The target is S-adenosylmethionine tRNA ribosyltransferase, possibly a single domain of it.

Target sequence: MPDEAEIRDAILGLVRSRAAGKTVCPSEVARGLADDWRPLMDDVWRVAADLHDEGRLAVTQKGEAVDPRAATGPVRLGRV

Starting nanobody, numbered sequentially along the chain: EVQLVESGGGLVQAGGSLRLSCVASGIISINSVMAWYRQPPGNERDWVATILRKVTDYADSVKGRFTVSRDNAKNTLYLQMNSLEPEDTATYYCWDNDYEIWGQGTLVTVSS

Every structure and outcome here is a computational prediction about the binding interface, not a measurement.

## Mutant 1: D57M+D98S

Would you keep the D57M+D98S mutant or drop it?

Prediction: Keep it; modelled binding improves. In CDR2, D57 forms salt bridges with target R18 and K22, whereas M57 lies against target L14, R18, V24 and E28. In CDR3, S98 makes no lasting contact but removes a negative charge near target D9. Broader nonpolar contact, reduced repulsion or both may explain the gain. Binder K54 also gains a salt bridge to target D35. This mutant becomes the parent sequence.

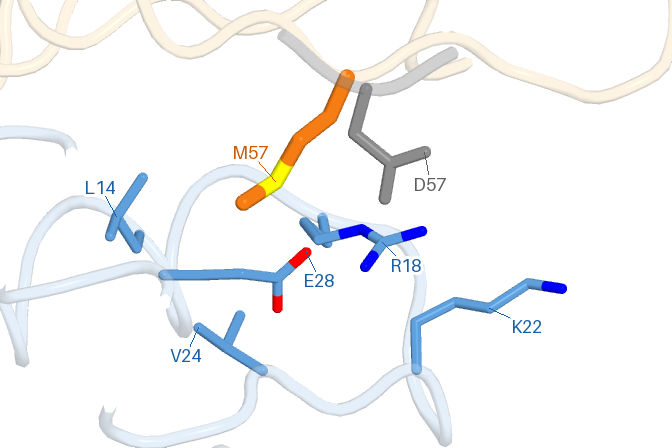
D57M, with the old side chain in gray, the new one in orange, and target L14, R18, K22, V24 and E28 in blue. Only one of the repeated predictions is pictured each time, with dashes for its possible hydrogen bonds; only those that persist from model to model count as bonds in the text.

## Mutant 2: T50Y

What does T50Y mean for binding to the target?

Prediction: Greatly reduced binding. T50 in CDR2 touches and hydrogen-bonds to target S17, a helix residue also contacted by binder Y37, W47 and W95. The tyrosine mutant cannot be placed reliably, perhaps because this crowded spot has no room for a ring.

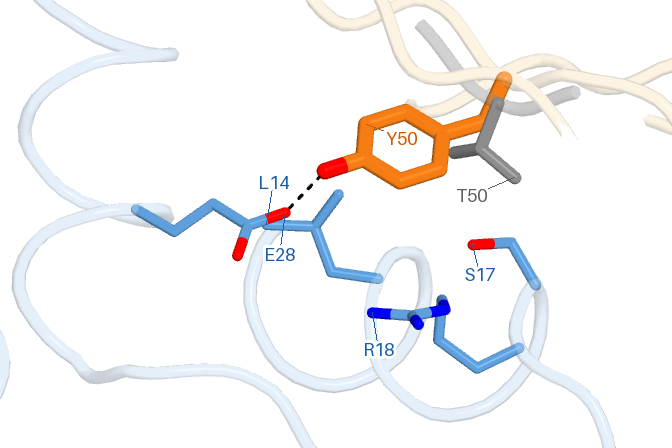
T50Y beside target L14, S17, R18 and E28.

## Mutant 3: R53L

If R53L were the only difference from the parent sequence, would binding remain the same?

Prediction: No, it would fall sharply. R53 in CDR2 rests against target G32 and L33 and hydrogen-bonds to the L33 backbone. Leucine keeps the packing but loses the bond, suggesting that this helix end favors a hydrogen-bond donor.

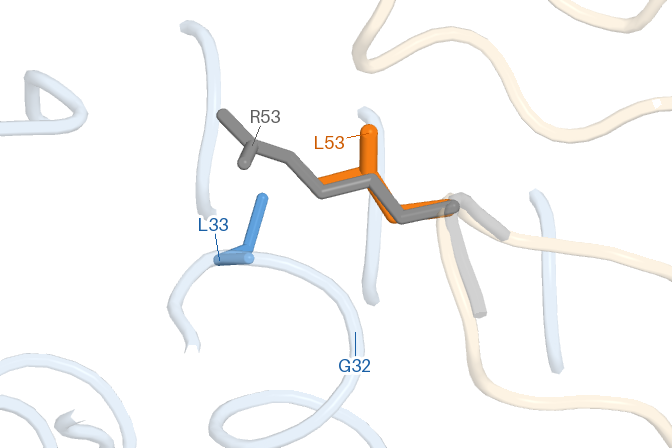
R53L with target G32 and L33.

## Mutant 4: V33H+L52F

Does V33H+L52F bind more tightly than the parent sequence?

Prediction: No, far less tightly. V33 in CDR1 meets target A10, G13 and L14, while L52 in CDR2 meets target L14 and G32. With both replaced, no dependable binding mode emerges. The rings may crowd these close contacts, but neither mutation can be singled out.

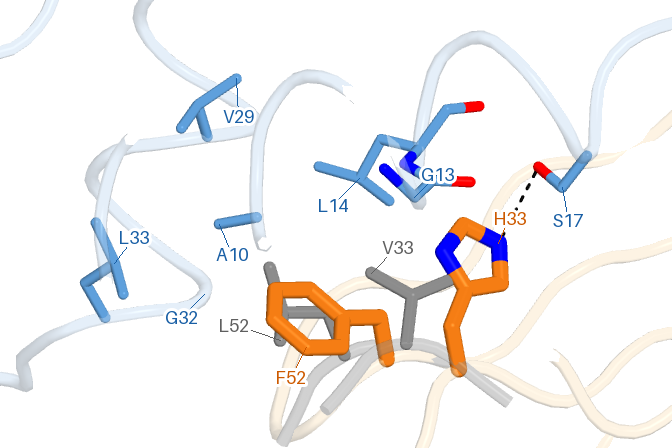
V33H+L52F among target A10, G13, L14, G32 and L33.

## Mutant 5: T50W+V55I

Could you tell me whether T50W+V55I loses or gains affinity?

Prediction: It loses a great deal. In the parent sequence, T50 bonds to target S17, and V55, also in CDR2, leans on target R31 and G32. The mutant's placement is uncertain. Tryptophan is the likelier cause, given the tyrosine result, though V55I is not tested alone.

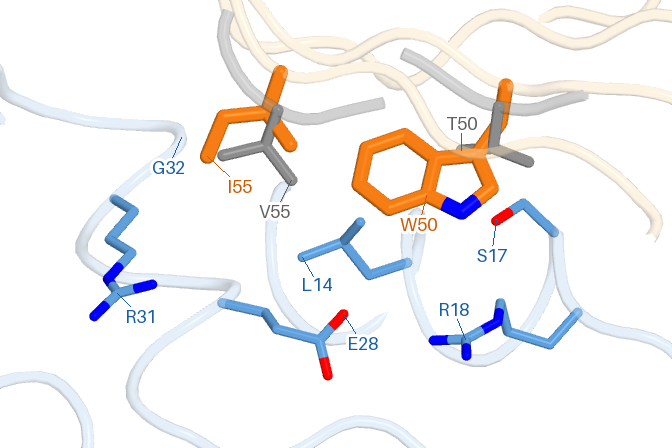
T50W+V55I near target S17, R18, R31 and G32.

## Mutant 6: A35M

Does the A35M mutant hold on to the target more tightly?

Prediction: Seemingly not; its grip loosens greatly. A35 in CDR1 only grazes target S17. Methionine reaches target G13, but binder Y37 loses its packing and hydrogen bond with S17, and binder V33 loses target L14. Despite new CDR1 contacts with target E6, the larger side chain appears to unseat the central interface.

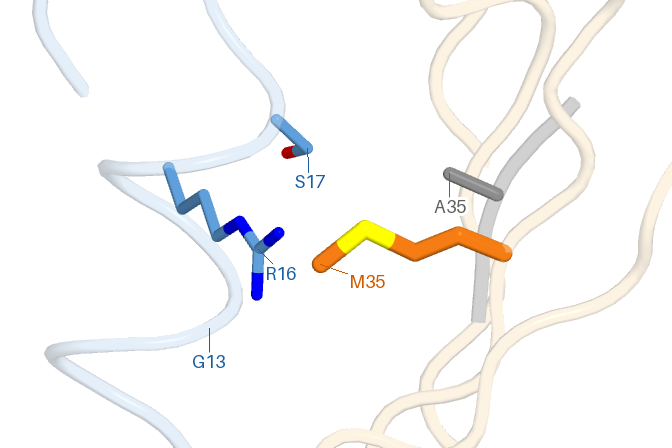
A35M facing target G13, R16 and S17.

## Mutant 7: A35P+N97D

Would you keep A35P+N97D or drop it?

Prediction: Drop it; modelled binding suffers badly. P35 presses closer to target S17 than alanine does, while binder Y37 and W95 lose their packing there. In CDR3, N97 touches target G13 and hydrogen-bonds to R16 and the D9 backbone; D97 trades these for a salt bridge with R16. Either mutation could be responsible.

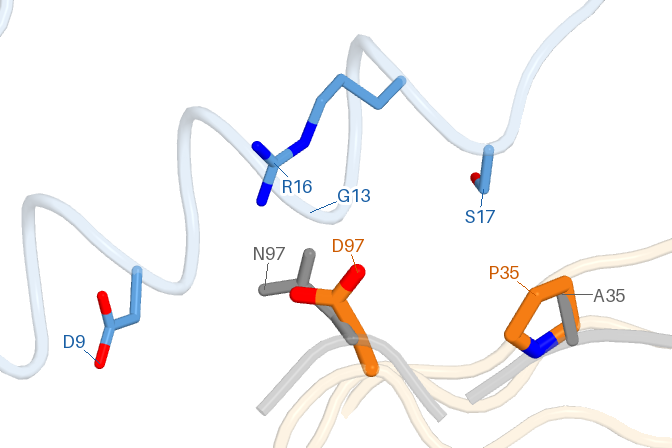
A35P+N97D with target D9, G13, R16 and S17.

## Mutant 8: N97H

How would you summarise the effect of N97H on binding?

Prediction: Enhanced binding. Histidine gives up asparagine's hydrogen bond to target R16 but keeps the one to the D9 backbone and adds another to D9. Its ring lies along target D9, L12, G13 and R16, and binder S98 now bonds to D9 too. Wider coverage of the helix may help here. N97H joins the parent sequence.

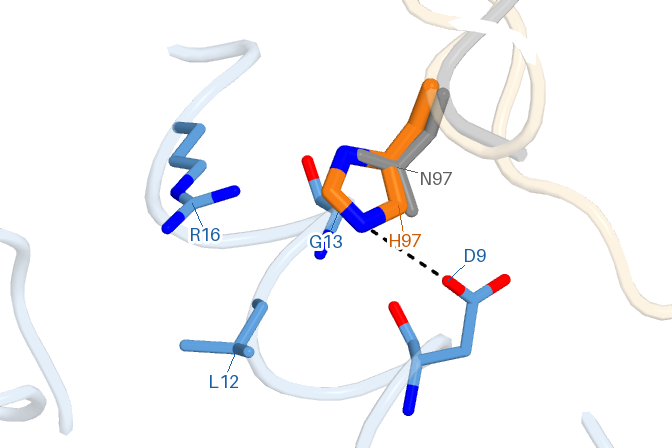
N97H alongside target D9, L12, G13 and R16.

## Mutant 9: N31I

With N31I as the only change to the parent sequence, would binding stay the same?

Prediction: No, it would increase. N31 in CDR1 hydrogen-bonds to target E6 and touches target L33. Isoleucine loses the bond but nestles against both, suggesting that the site suits a hydrophobic side chain. Binder R53 also shifts its hydrogen bonding from the target's L33 backbone to that of R31, G32 and A34, while binder H97 loses contact with target R16. N31I is carried forward.

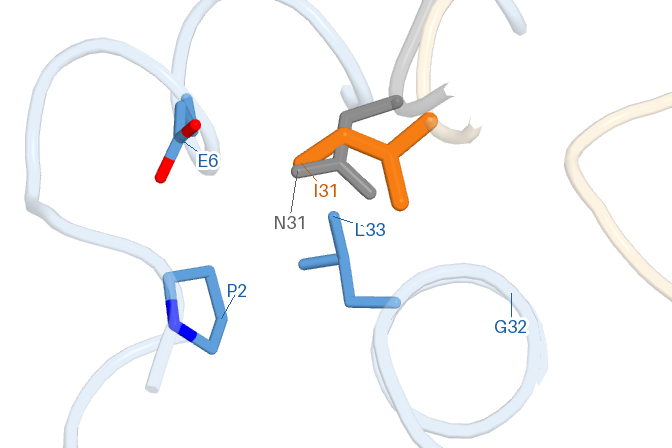
N31I with target P2, E6, G32 and L33.

## Mutant 10: H97N

Does H97N bind more tightly than the parent sequence?

Prediction: No, about as tightly. Asparagine touches target G13 and bonds to the D9 backbone, but lacks histidine's packing with D9 and L12. Binder S98 also loses its bond to D9. Histidine's earlier advantage is not evident with I31 present, and the contacts do not clearly explain why. H97 stays.

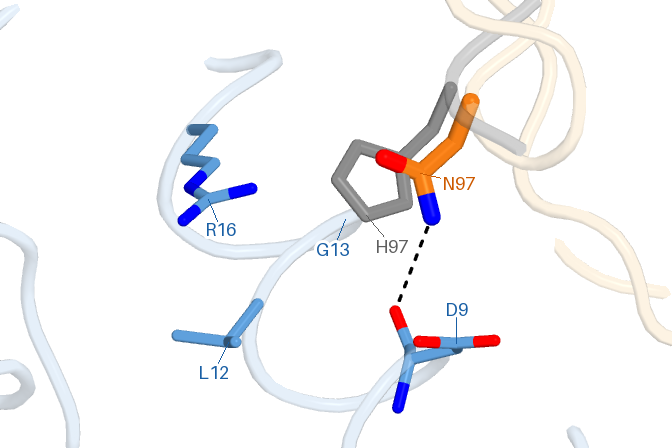
H97N beside target D9, L12, G13 and R16.

## Mutant 11: I31L

Please tell me whether I31L loses or gains affinity relative to the parent sequence.

Prediction: Neither gain nor loss. Leucine meets target E6 and L33 just as isoleucine does, so hydrophobic character seems to matter more than branching. The parent sequence retains I31.

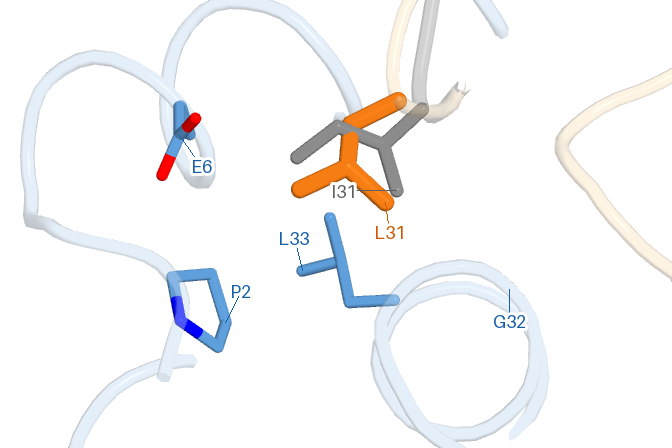
I31L near target P2, E6, G32 and L33.

## Mutant 12: V33Y

Does V33Y give the binder a firmer hold?

Prediction: Seemingly not; its grip weakens drastically. Binder V33 sits against target G13 and L14, and tyrosine leaves the complex without a trustworthy arrangement. Glycine lets a partner approach the helix closely, which probably leaves little space for a large ring.

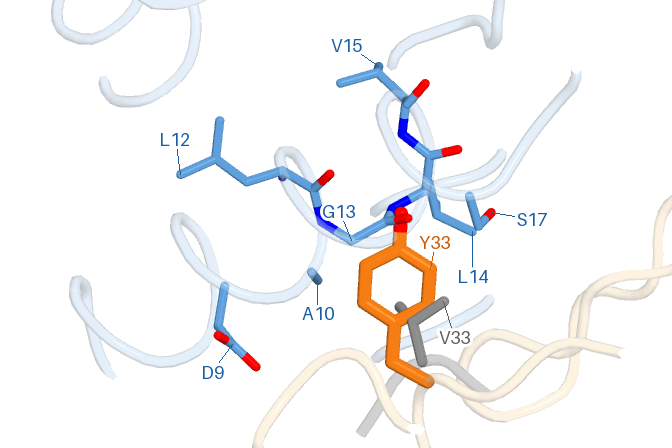
V33Y overlaid on the parent sequence's pose, with target A10, G13, L14 and S17.

## Mutant 13: L52S

Is L52S a mutation to keep or to drop?

Prediction: Drop it; computed binding deteriorates severely. Binder L52 spans target L14 and G32, which lie on separate helical stretches. The serine mutant has no well-defined position on the target, plausibly because a short polar side chain cannot fill that nonpolar space.

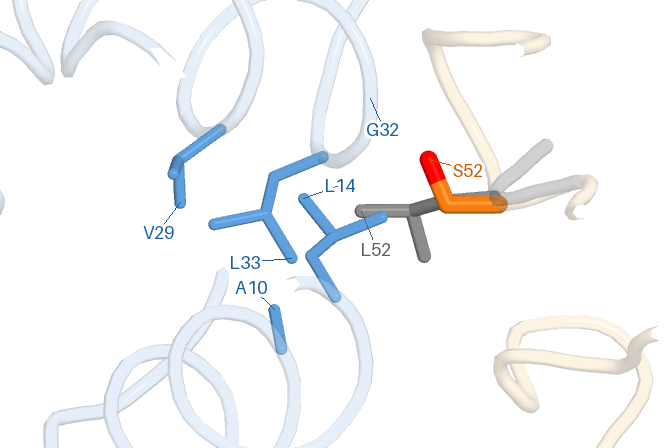
L52S overlaid on the parent sequence's pose, with target A10, L14, V29, G32 and L33.

## Mutant 14: S98N

In brief, what is the binding consequence of S98N?

Prediction: Essentially unaltered binding. Binder S98 hydrogen-bonds to target D9, whereas asparagine simply touches it, and binder H97 loses a bond to D9 too. These bonds seem to contribute little, or are offset by binder V33 reaching target A10. S98 stays.

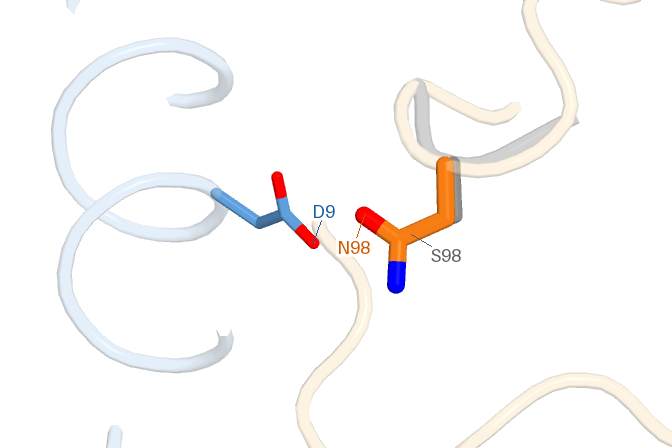
S98N next to target D9.

## Mutant 15: T50N

If only T50N separated a mutant from the parent sequence, would binding be unchanged?

Prediction: No, it would decrease. Asparagine preserves threonine's hydrogen bond to target S17 but loses the packing against it, and small contact gains elsewhere do not compensate. Together with the aromatic mutants, this suggests that binder position 50 needs threonine's compact shape as well as its polarity.

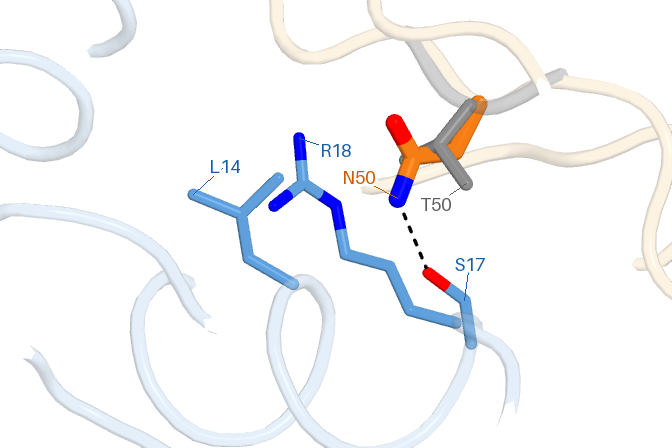
T50N with target L14, S17 and R18.

## Mutant 16: L52H

Does L52H bind the target more tightly than the parent sequence does?

Prediction: No, less tightly. Histidine retains leucine's contacts with target L14 and G32 and adds A10 and L33. Touching more residues does not help, probably because a flat, polar ring matches this nonpolar patch less well than leucine.

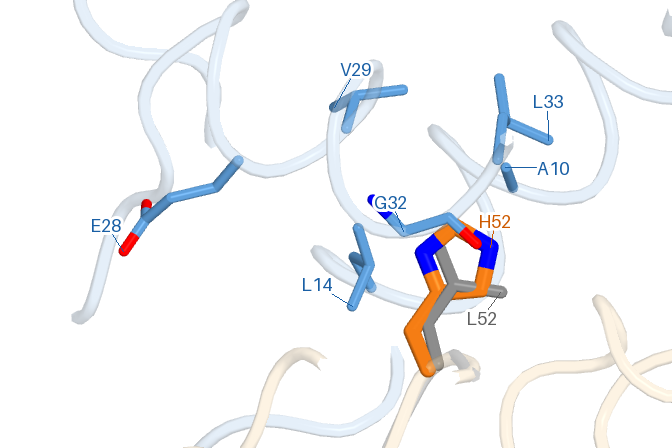
L52H among target A10, L14, V29, G32 and L33.

## Mutant 17: A35N

Could you say whether A35N gains or loses affinity?

Prediction: It loses heavily. Binder A35 makes only glancing contact with target S17, yet asparagine prevents a credible complex from being modelled. As with methionine, the likely problem is extra bulk beside the residues surrounding S17.

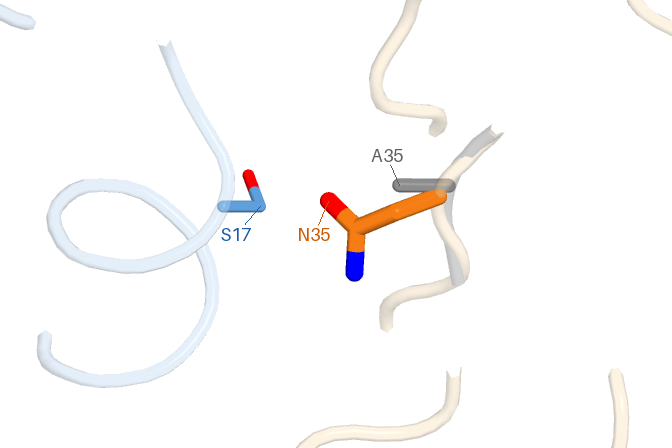
A35N overlaid on the parent sequence's pose, with target S17.

## Mutant 18: V33Q

Does the V33Q mutant grip the target more firmly?

Prediction: Seemingly not; its hold is much weaker. Replacing the valine that meets target G13 and L14 leaves the binding geometry unresolved. Glutamine is flexible, but like histidine and tyrosine it is larger and more polar than valine, which suggests a need for something small and nonpolar.

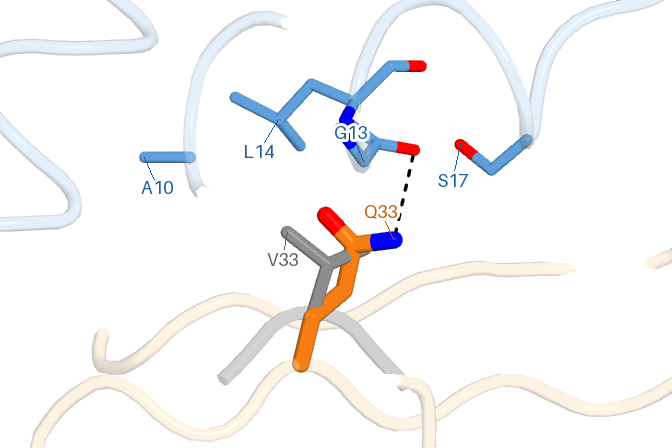
V33Q with target A10, G13, L14 and S17.

## Mutant 19: K54N

Would you keep or drop K54N?

Prediction: Either way; modelled binding hardly shifts. K54 in CDR2 forms a salt bridge with target D35, while asparagine merely brushes target R31, G32 and D35. The bridge to this loop appears dispensable, perhaps because water competes for it. The parent sequence keeps K54.

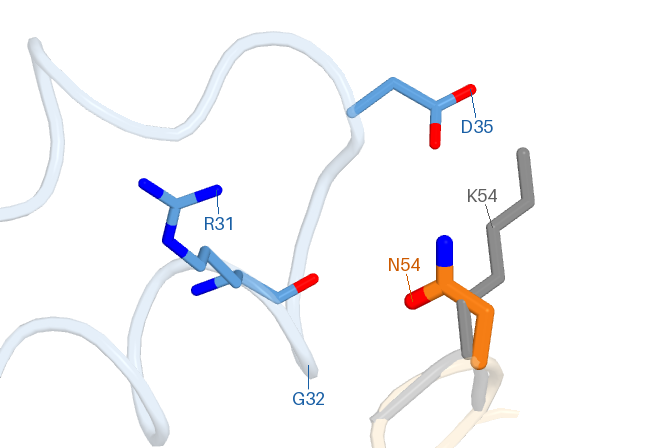
K54N near target R31, G32 and D35.

## What the predictions favor

The best design is mutant 9, carrying N31I+D57M+N97H+D98S. It has a confidently modelled interface and is predicted to bind far better than the starting nanobody.

Final sequence: EVQLVESGGGLVQAGGSLRLSCVASGIISIISVMAWYRQPPGNERDWVATILRKVTMYADSVKGRFTVSRDNAKNTLYLQMNSLEPEDTATYYCWDHSYEIWGQGTLVTVSS

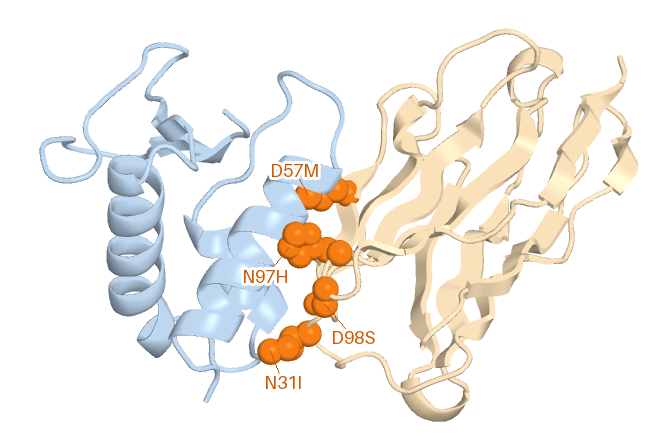
The final complex, with the target in pale blue, the binder in pale orange and side chains that differ from the start as orange spheres.

The predictions favor a close fit around target G13, L14 and S17. On the binder, that means small, nonpolar V33, tiny A35, and compact, hydrogen-bonding T50, with Y37, W47 and W95 surrounding target S17. Binder L52 supplies the aliphatic link between target L14 and G32, and R53 donates hydrogen bonds to the target backbone around G32.

Around this core, the models favor isoleucine or leucine at binder position 31, against target E6 and L33. They also favor M57, which covers target L14, R18, V24 and E28, together with a neutral residue at binder position 98 near target D9, though these two changes are only assessed as a pair. Histidine or asparagine serves at binder position 97 in the final background, and lysine or asparagine at 54.

The changes to avoid, on these predictions, are larger side chains at binder positions 33, 35 and 50, polar replacements for L52, and loss of R53's hydrogen bonding.